Q: What is the starting point, and how does it sit on its target?

The target is a two-component system response regulator from Methanospirillum: MSGILIVDDNPLQLNQLKSILNEAGYPVIGAASSGTEAVKLLRSIHPSLITLDIVMPDMNGLDLLRSIRAAYPSIPVMVCSSFGHEVVADLARRSGAFAFFPKPYPTLRLLQEVERMIGPPKNQVPDLS

The binder is a nanobody, the starting parent sequence: QVQLVESGGGLVQAGGSLRLSCAASERNSSTAAMGWFRQAPGKEREFVAAINWDDGSTDYADSVKGRFTISRDNNKNTISLQMNSLKPEDTAVYYCAASPFPENVRNEEVYLHWGQGTQVTVSS

In silico complex, binder last:
Amino acid sequence: MSGILIVDDNPLQLNQLKSILNEAGYPVIGAASSGTEAVKLLRSIHPSLITLDIVMPDMNGLDLLRSIRAAYPSIPVMVCSSFGHEVVADLARRSGAFAFFPKPYPTLRLLQEVERMIGPPKNQVPDLS
Amino acid sequence: QVQLVESGGGLVQAGGSLRLSCAASERNSSTAAMGWFRQAPGKEREFVAAINWDDGSTDYADSVKGRFTISRDNNKNTISLQMNSLKPEDTAVYYCAASPFPENVRNEEVYLHWGQGTQVTVSS
């Protein structure tokens, strides 16, 4: 079963991303507001995609990205950050990120990348014609 | 912040034994697995042994299996590496490391915390 783990210490941005993904039919199976919470969740859940804000209060986000990718090489990580600096995006990609998205999210592009990484949502939006 | 301090390194004759210790300043979510890596002069750092802190399961590099034993002491927040039947090729700086994940412990990229290292020299 596919599902997304969101890691973001800003509750408004976390809820916004959760709404975008859920409305598109992607289940959000976990949400963490810190690196410590993300680590604990990853020991018990098996997401098909992680969205990670690398700016976190409790640990270096690029180091965590590298550790996650090494521990769980089958799980793609998409980095989302308020800091859209190209150097940060390049560092994230070199650390194993599959995609980098500045905040606020360009919704259609975000969903296209999620689909590219984990396929279309299995909870399809009903045909409302 | 987890800090790791190694001790027990030194000079020993081939065939001898040494016991390394690594003290962790605390046990938390970042120390789900702990292990030992080593780096000989001019070589890449390589995996030696690891232990899952919760269930005690261990993993060893093929080159040390049967000669080295990793163990843990929950009361002192320490792991140890008993090294027997030492060979000159075991000469290296030995590093203690801690990982938040018990998966793929042979890959040094999973480890977030590292000690400063302790020198082991095995003379022929």
């Amino acid at each position: 079963m596919s599902g997304i783990l969101i890691v973001d210490d800003n509750p408004l941005q976390l809820n916004q991303l959760k709404s975008i993904l859920n409305e598109a039919g992607y289940p959000v199976i976990g949400a963490a507001s810190s690196g410590t919470e993300a680590v604990k969740l990853l020991r018990s859940i098996h997401p098909s995609l992680i969205t990670l804000d690398i700016v976190m209060p409790d640990m270096n986000g690029l180091d965590l990205l590298r550790s996650i990718r090494a521990a769980y090489p089958s799980i793609p990580v998409m980095v989302c950050s308020s800091f859209g600096h190209e150097v940060v995006a390049d560092l994230a990609r070199r650390s194993g990120a599959f995609a980098f998205f500045p905040k606020p999210y360009p919704t259609l592009r975000l969903l296209q990348e999620v689909e590219r990484m984990i396929g279309p949502p299995k909870n399809q939006v009903p045909d409302l014609s | 912040q987890v800090q790791l301090v190694e001790s027990g390194g030194g000079l020993v004759q081939a065939g001898g034994s040494l016991r390394l210790s690594c003290a962790a300043s605390e046990r938390n979510s970042s120390t789900a697995a702990m292990g030992w890596f080593r780096q000989a002069p001019g070589k890449e750092r390589e995996f030696v042994a690891a232990i899952n802190w919760d269930d005690g399961s261990t993993d060893y590099a093929d080159s040390v299996k049967g000669r080295f034993t990793i163990s843990r002491d929950n009361n002192k927040n320490t792991i140890s590496l008993q090294m027997n039947s030492l060979k000159p090729e075991d000469t290296a700086v030995y590093y203690c490391a801690a990982s938040p994940f018990p998966e793929n412990v042979r890959n040094e990229e999973v480890y977030l915390h590292w000690g400063q290292g302790t020198q082991v020299t095995v003379s022929s």

A: Numbering here is sequential along each chain. The nanobody is modelled against a patch made of target helix residues such as V39, R43, S67 and A71, plus loop residues such as M59 and Y72. Most of the contact comes from binder CDR3. F101 is the broad nonpolar anchor, lying over target V39, L42, L64, I68, A71 and Y72. P100 sits on V39, V110 on A70 and A71, L112 on D63 and S67, and E109 on R66. Binder N104 uses its side chain to hydrogen-bond the backbone of A70 and A71. In CDR1, the backbone of S29 hydrogen-bonds to R43. Both the structures and the verdicts on binding below are computed predictions; nothing here has been measured.

Q: Step 1 combines the substitutions S29→R/F101→D/L112→I. What happens?

A: The combination ranks lower than the parent sequence, which stays in place. Before the change, F101 fills a largely nonpolar area, L112 covers D63 and S67, and S29 meets R43. Afterwards the model settles on no reliable placement, so no new contacts can be read. A likely factor is the charged, smaller Asp replacing an aromatic ring among nonpolar target residues, though the step cannot separate the three substitutions.

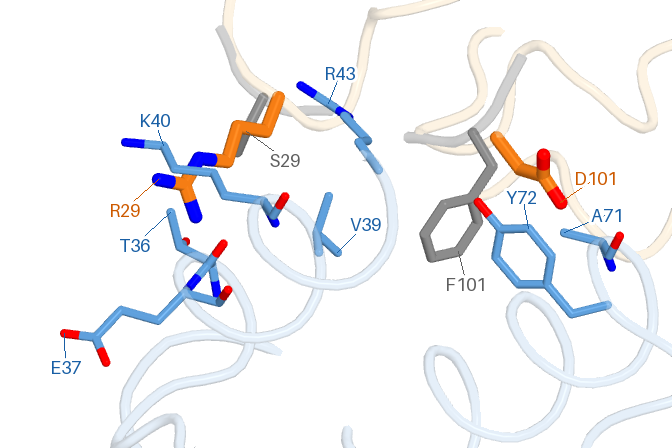
S29→R and F101→D laid onto the earlier pose, near target V39, K40, R43, A71 and Y72, with old side chains gray, new ones orange and target residues blue. The close-ups each come from a single predicted structure, whose polar contacts are dashed; the text counts only contacts that most of the models share.

Q: Step 2 returns to the same parent sequence and makes a single substitution, N104→D. How does it fare?

A: It is expected to reduce affinity by a large margin, and the parent sequence is kept. N104 is the residue whose side chain bonds to the backbone of target A70 and A71. Asp is almost the same size but exchanges a neutral amide for a negative charge, which probably spoils that bonding. The predicted complex loses its defined arrangement altogether.

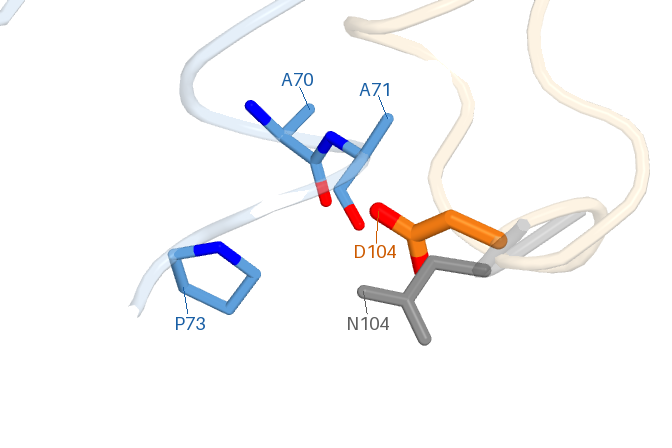
N104→D laid onto the earlier pose, beside target A70, A71 and P73.

Q: Step 3 pairs E103→F with L112→N. Does the added aromatic ring suit this site?

A: Not in this pairing, which ranks far lower; the parent sequence is unchanged. E103 starts out against target A71 and Y72, and L112 against D63 and S67. With both replaced, the modelled interface cannot be pinned down. Polar Asn may be a poor stand-in for Leu's nonpolar packing, but the contacts do not show which substitution does the damage.

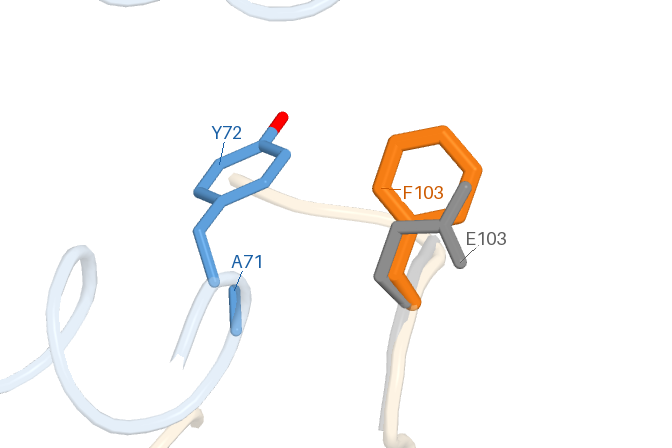
E103→F near target A71 and Y72.

Q: Step 4 tries N104→R/L112→Y, two larger side chains. What is the result?

A: A much lower rank, so neither is carried forward. The parent's N104 bonds to the backbone of A70 and A71, while its L112 packs against D63 and S67. Arg is longer than Asn and positively charged, so it probably cannot reproduce the amide's bonding. Tyr's share of the loss remains unknown, since no dependable binding position emerges.

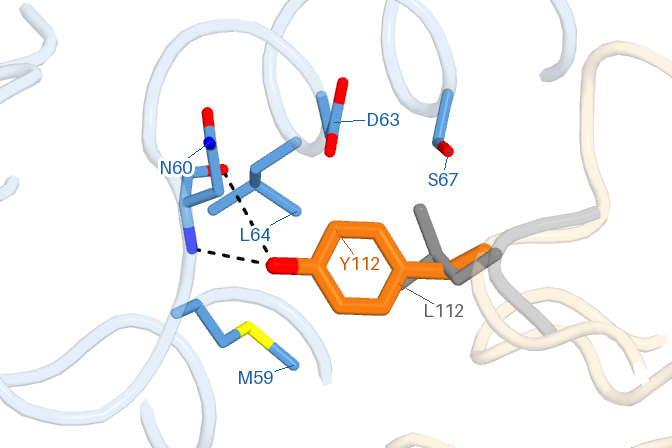
L112→Y near target M59, D63, L64 and S67.

Q: Step 5 makes S29→N/F101→L/L112→G. Leu at 101 is still nonpolar; is that enough?

A: The set is expected to reduce affinity strongly, and the parent sequence stands. F101 spreads over target residues from V39 to Y72, and L112 adds packing on D63 and S67. Leu keeps the nonpolar character but loses the aromatic ring, and Gly has no side chain to pack. Reduced nonpolar coverage is a reasonable inference, although the joint change hides each contribution and the model gives no trustworthy contacts.

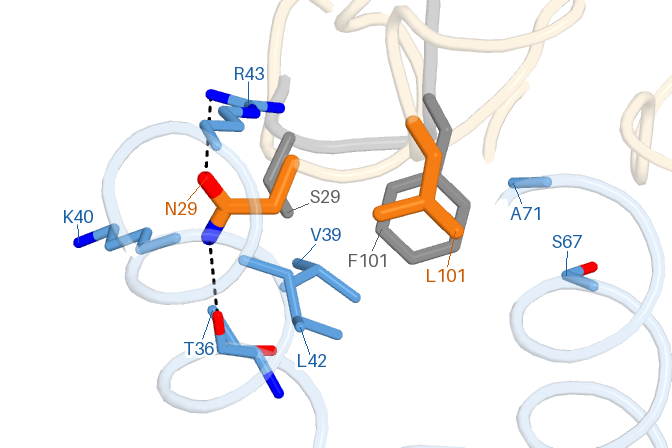
S29→N and F101→L near target V39, L42, R43, S67 and A71.

Q: Step 6 joins S29→K in CDR1 to V110→G in CDR3. How do they do together?

A: They rank far lower, leaving the parent sequence as it was. S29 lies near target R43, where its backbone makes a hydrogen bond; V110 packs on A70 and A71 and makes a backbone hydrogen bond to S67. Lys brings positive charge towards a positive residue, while Gly removes the Val side chain. Either could hurt, and the uncertain placement of the variant leaves them unseparated.

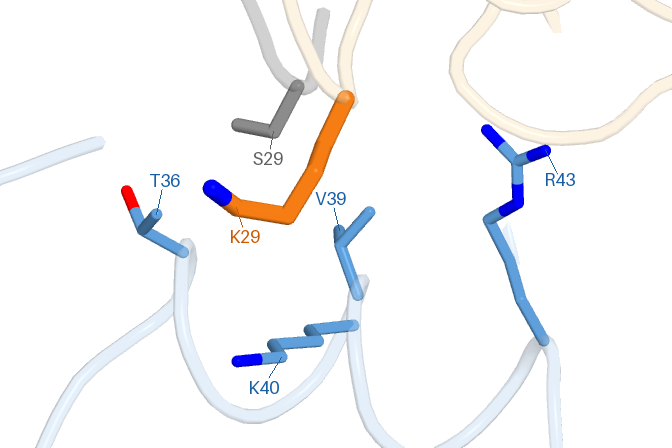
S29→K near target T36, V39, K40 and R43.

Q: Step 7 is one substitution, E109→D, which shortens an acidic side chain. What does it do?

A: It ranks higher and becomes the new parent sequence. E109 packs on target R66; D109 keeps that contact and adds a hydrogen bond from its backbone to R66. The negative charge still faces a positive residue, and the shorter side chain may let the loop sit closer.

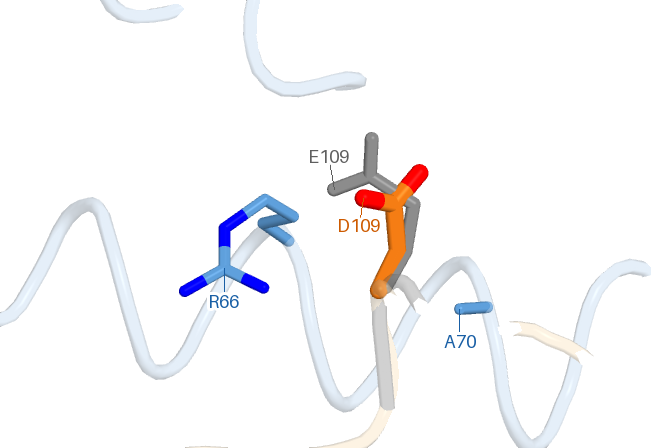
E109→D near target R66 and A70.

Q: With D109 in place, step 8 makes N107→I/V110→W. What follows?

A: Predicted affinity falls sharply, and the D109 parent is retained. N107 has only a marginal contact with target A70, whereas V110 packs on A70 and A71 and holds S67 through its backbone. Trp is much bulkier than Val and may not fit against those small alanines. The effect of Ile stays unresolved, because the variant has no clear modelled interface.

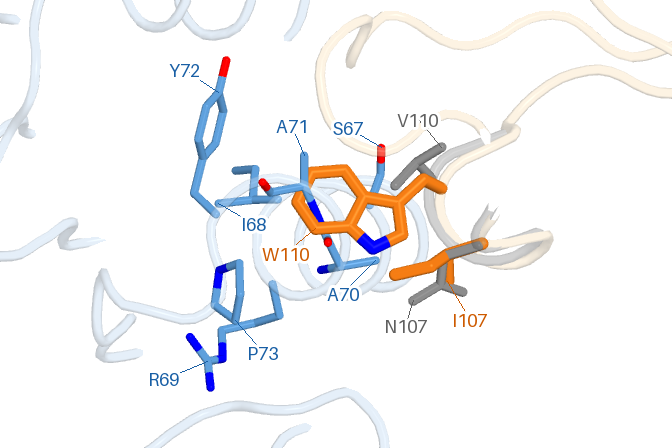
N107→I and V110→W laid onto the earlier pose, near target S67, A70, A71 and Y72.

Q: Step 9 puts S29→T together with V110→R. Is this combination tolerated?

A: No, it ranks far lower, and the parent sequence does not change. In that parent, S29 packs on target K40 as well as making its backbone hydrogen bond to R43, and V110 packs on A70 and A71. Long, charged Arg is a doubtful match for a spot where Val meets small nonpolar side chains. Thr is a milder change, but its effect cannot be isolated, and the binding position is lost to view.

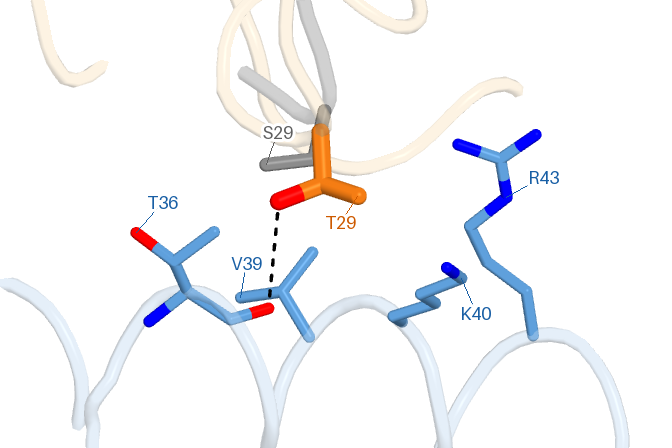
S29→T near target T36, V39, K40 and R43.

Q: Step 10 makes V110→A alone. What does trimming this side chain do?

A: It is expected to reduce affinity, so V110 remains. Here the interface stays readable: A110 keeps the backbone hydrogen bond to target S67 but loses the packing on A70 and A71. N107 gains contact with A70, without rescuing the rank. The smaller nonpolar surface of Ala is the likely reason.

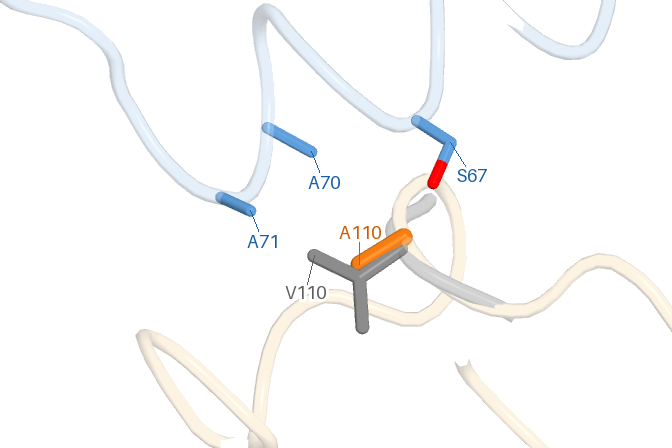
V110→A near target S67, A70 and A71.

Q: Step 11 combines S30→E in CDR1 with D109→W in CDR3. How does that pair rank?

A: Higher, and both substitutions enter the parent sequence. S30 only grazes target R43, while E30 packs on M59. D109 gives up its hydrogen bond and packing with R66, and W109 merely skims R66, S67 and A70. The gain at 30 may outweigh the loss at 109, but the contacts do not settle it, and neither substitution is tested alone.

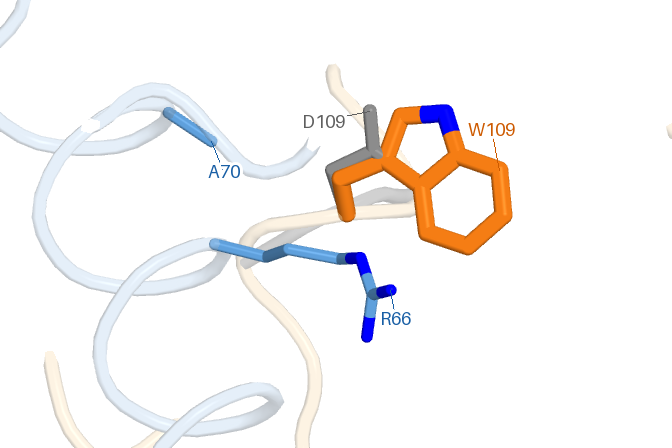
D109→W near target R66 and A70.

Q: From the parent with E30 and W109, step 12 makes N28→K/E30→R. What does the added positive charge do?

A: The pair ranks far lower and is dropped. N28 has no steady contact with the target, while E30 packs on M59. Replacing E30 with Arg reverses the charge close to target R43, so repulsion is a plausible cause. Lys at 28 could also contribute; the blurred prediction offers no contacts to decide.

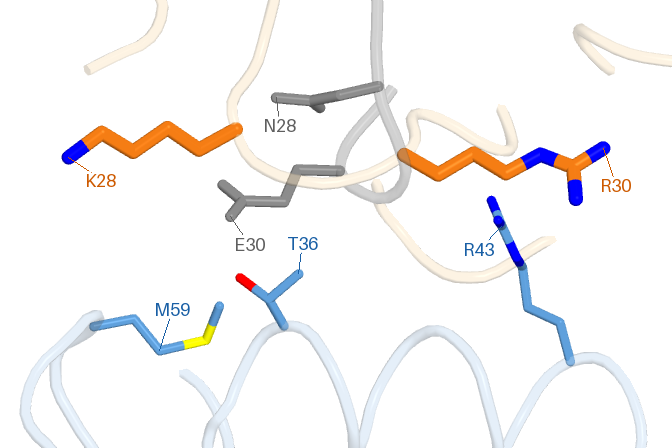
N28→K and E30→R laid onto the earlier pose, near target T36, R43 and M59.

Q: Step 13 makes E30→S/N104→S/W109→E, bringing back the starting residues at 30 and 109. Where does it land?

A: Below the parent sequence, which keeps E30, N104 and W109. E109 gains a salt bridge, packing and a backbone hydrogen bond with target R66, S29 bonds to the backbone of T36, and L112 reaches M59. Against that, S30 and S104 make only faint contacts, N104's bonds to A70 and A71 disappear, and E103 leaves A71 and Y72. Ser is shorter than Asn and probably cannot replace its reach, though the three substitutions are tested together.

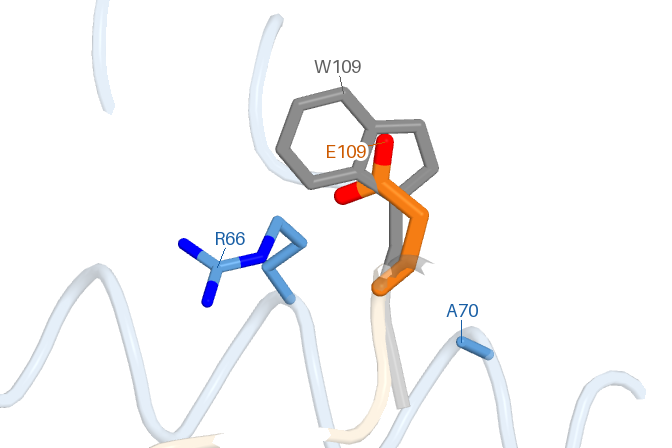
W109→E near target R66 and A70.

Q: Step 14 changes S29→D/P102→M/W109→D. What does this set achieve?

A: It ranks higher, and all three substitutions join the parent sequence. D29 keeps the backbone hydrogen bond to target R43 and adds a salt bridge with K40, a natural match of opposite charges. E30 moves off M59 but hydrogen-bonds to T36 and, through its backbone, to R43. D109 packs on R66 again, while M102, like P102, has no steady contact. The new polar contacts in CDR1 may help, but the credit belongs to the set.

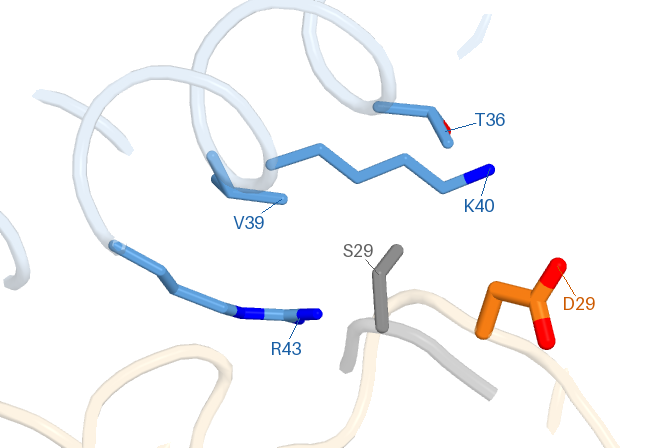
S29→D near target T36, V39, K40 and R43.

Q: On this newer parent, step 15 makes N104→M/N107→D. How does it compare?

A: Far lower, so N104 and N107 stay. N104 bonds to the backbone of target A70 and A71; N107 barely reaches A70. Met is nonpolar and cannot supply the amide's hydrogen bonding, a likely weakness. Asp at 107 may matter too, but the model finds no firm arrangement to compare.

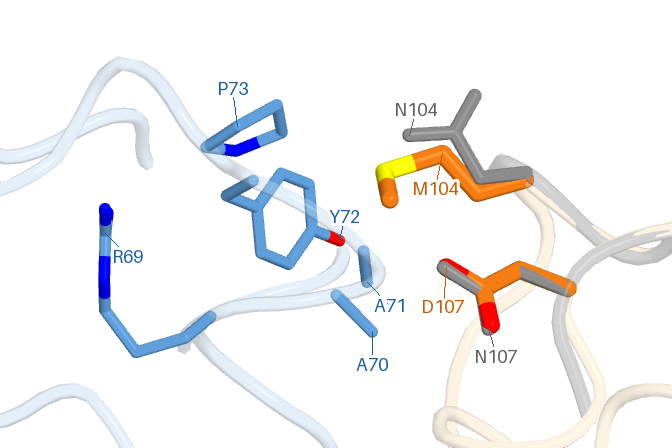
N104→M and N107→D laid onto the earlier pose, near target A70, A71, Y72 and P73.

Q: Step 16 tests L112→G by itself. Does Leu matter here?

A: It appears to: the substitution is expected to reduce affinity, and L112 is kept. Leu packs on target D63 and S67, whereas Gly makes no steady contact. E30 gains packing on T36, but this does not restore the rank. Losing the nonpolar side chain is the simplest explanation.

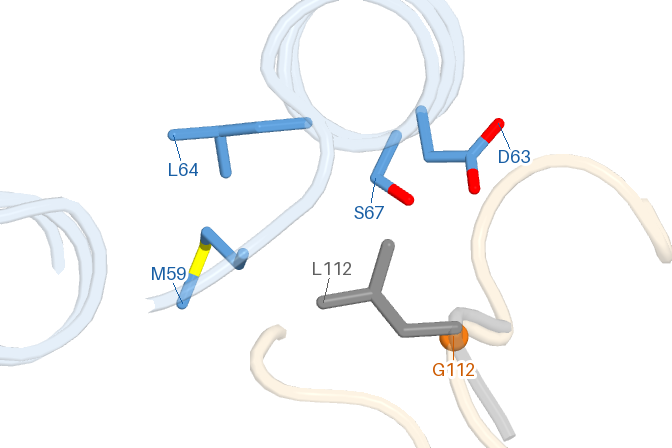
L112→G near target M59, D63, L64 and S67.

Q: Which sequence is best overall, and what holds it in place?

A: The best is the parent sequence set at step 14, carrying S29→D/S30→E/P102→M/E109→D relative to the start: QVQLVESGGGLVQAGGSLRLSCAASERNDETAAMGWFRQAPGKEREFVAAINWDDGSTDYADSVKGRFTISRDNNKNTISLQMNSLKPEDTAVYYCAASPFMENVRNEDVYLHWGQGTQVTVSS

It ranks far higher than the starting design, with moderate confidence in its predicted interface. D29 and E30 engage target T36, K40 and R43. F101 remains the broad anchor, P100 packs on V39, and E103 meets A71 and hydrogen-bonds to Y72. N104 holds the backbone of A70 and A71, V110 and L112 pack nearby, and D109 lies on R66.

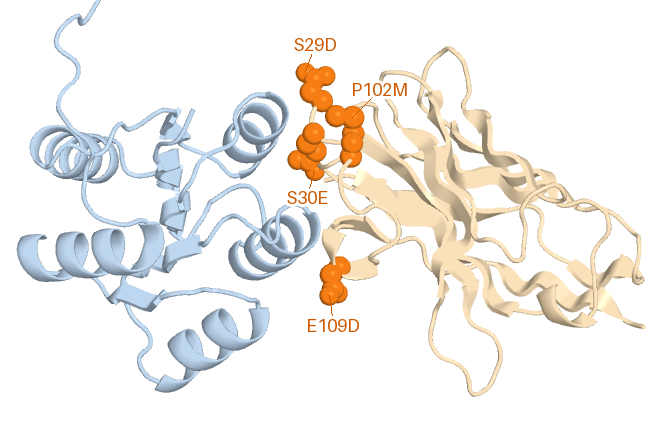
The whole final complex, with the target pale blue, the binder pale orange, and the side chains that differ from the start shown as orange spheres.

Q: What does this target want from a binder?

A: The predictions favor a nonpolar CDR3 core framed by well-placed polar and acidic groups. At 101, keep the aromatic Phe over V39, L42, I68 and A71; Asp and Leu both appear in lower-ranking sets, though never alone. At 110, Val suits A70 and A71: Ala alone ranks lower, and sets containing Gly, Trp or Arg fare far worse. At 112, keep Leu, since Gly alone loses its packing and rank.

Position 104 calls for Asn's neutral amide. Asp alone is strongly disfavored, and sets with Arg, Ser or Met also rank lower. At 109, Asp beats Glu in a direct comparison beside R66, but Trp in a higher-ranking set shows that an acid is not strictly required. E103 is best left alone, as its one replacement, Phe, comes in a poor pair.

In CDR1, acids at 29 and 30 suit the positive K40 and R43, while sets adding Lys or Arg there rank lower. That charge lesson is tentative, because those substitutions always arrive with others. The benefit of M102 is equally unproven, since it touches nothing steadily and is never tested alone.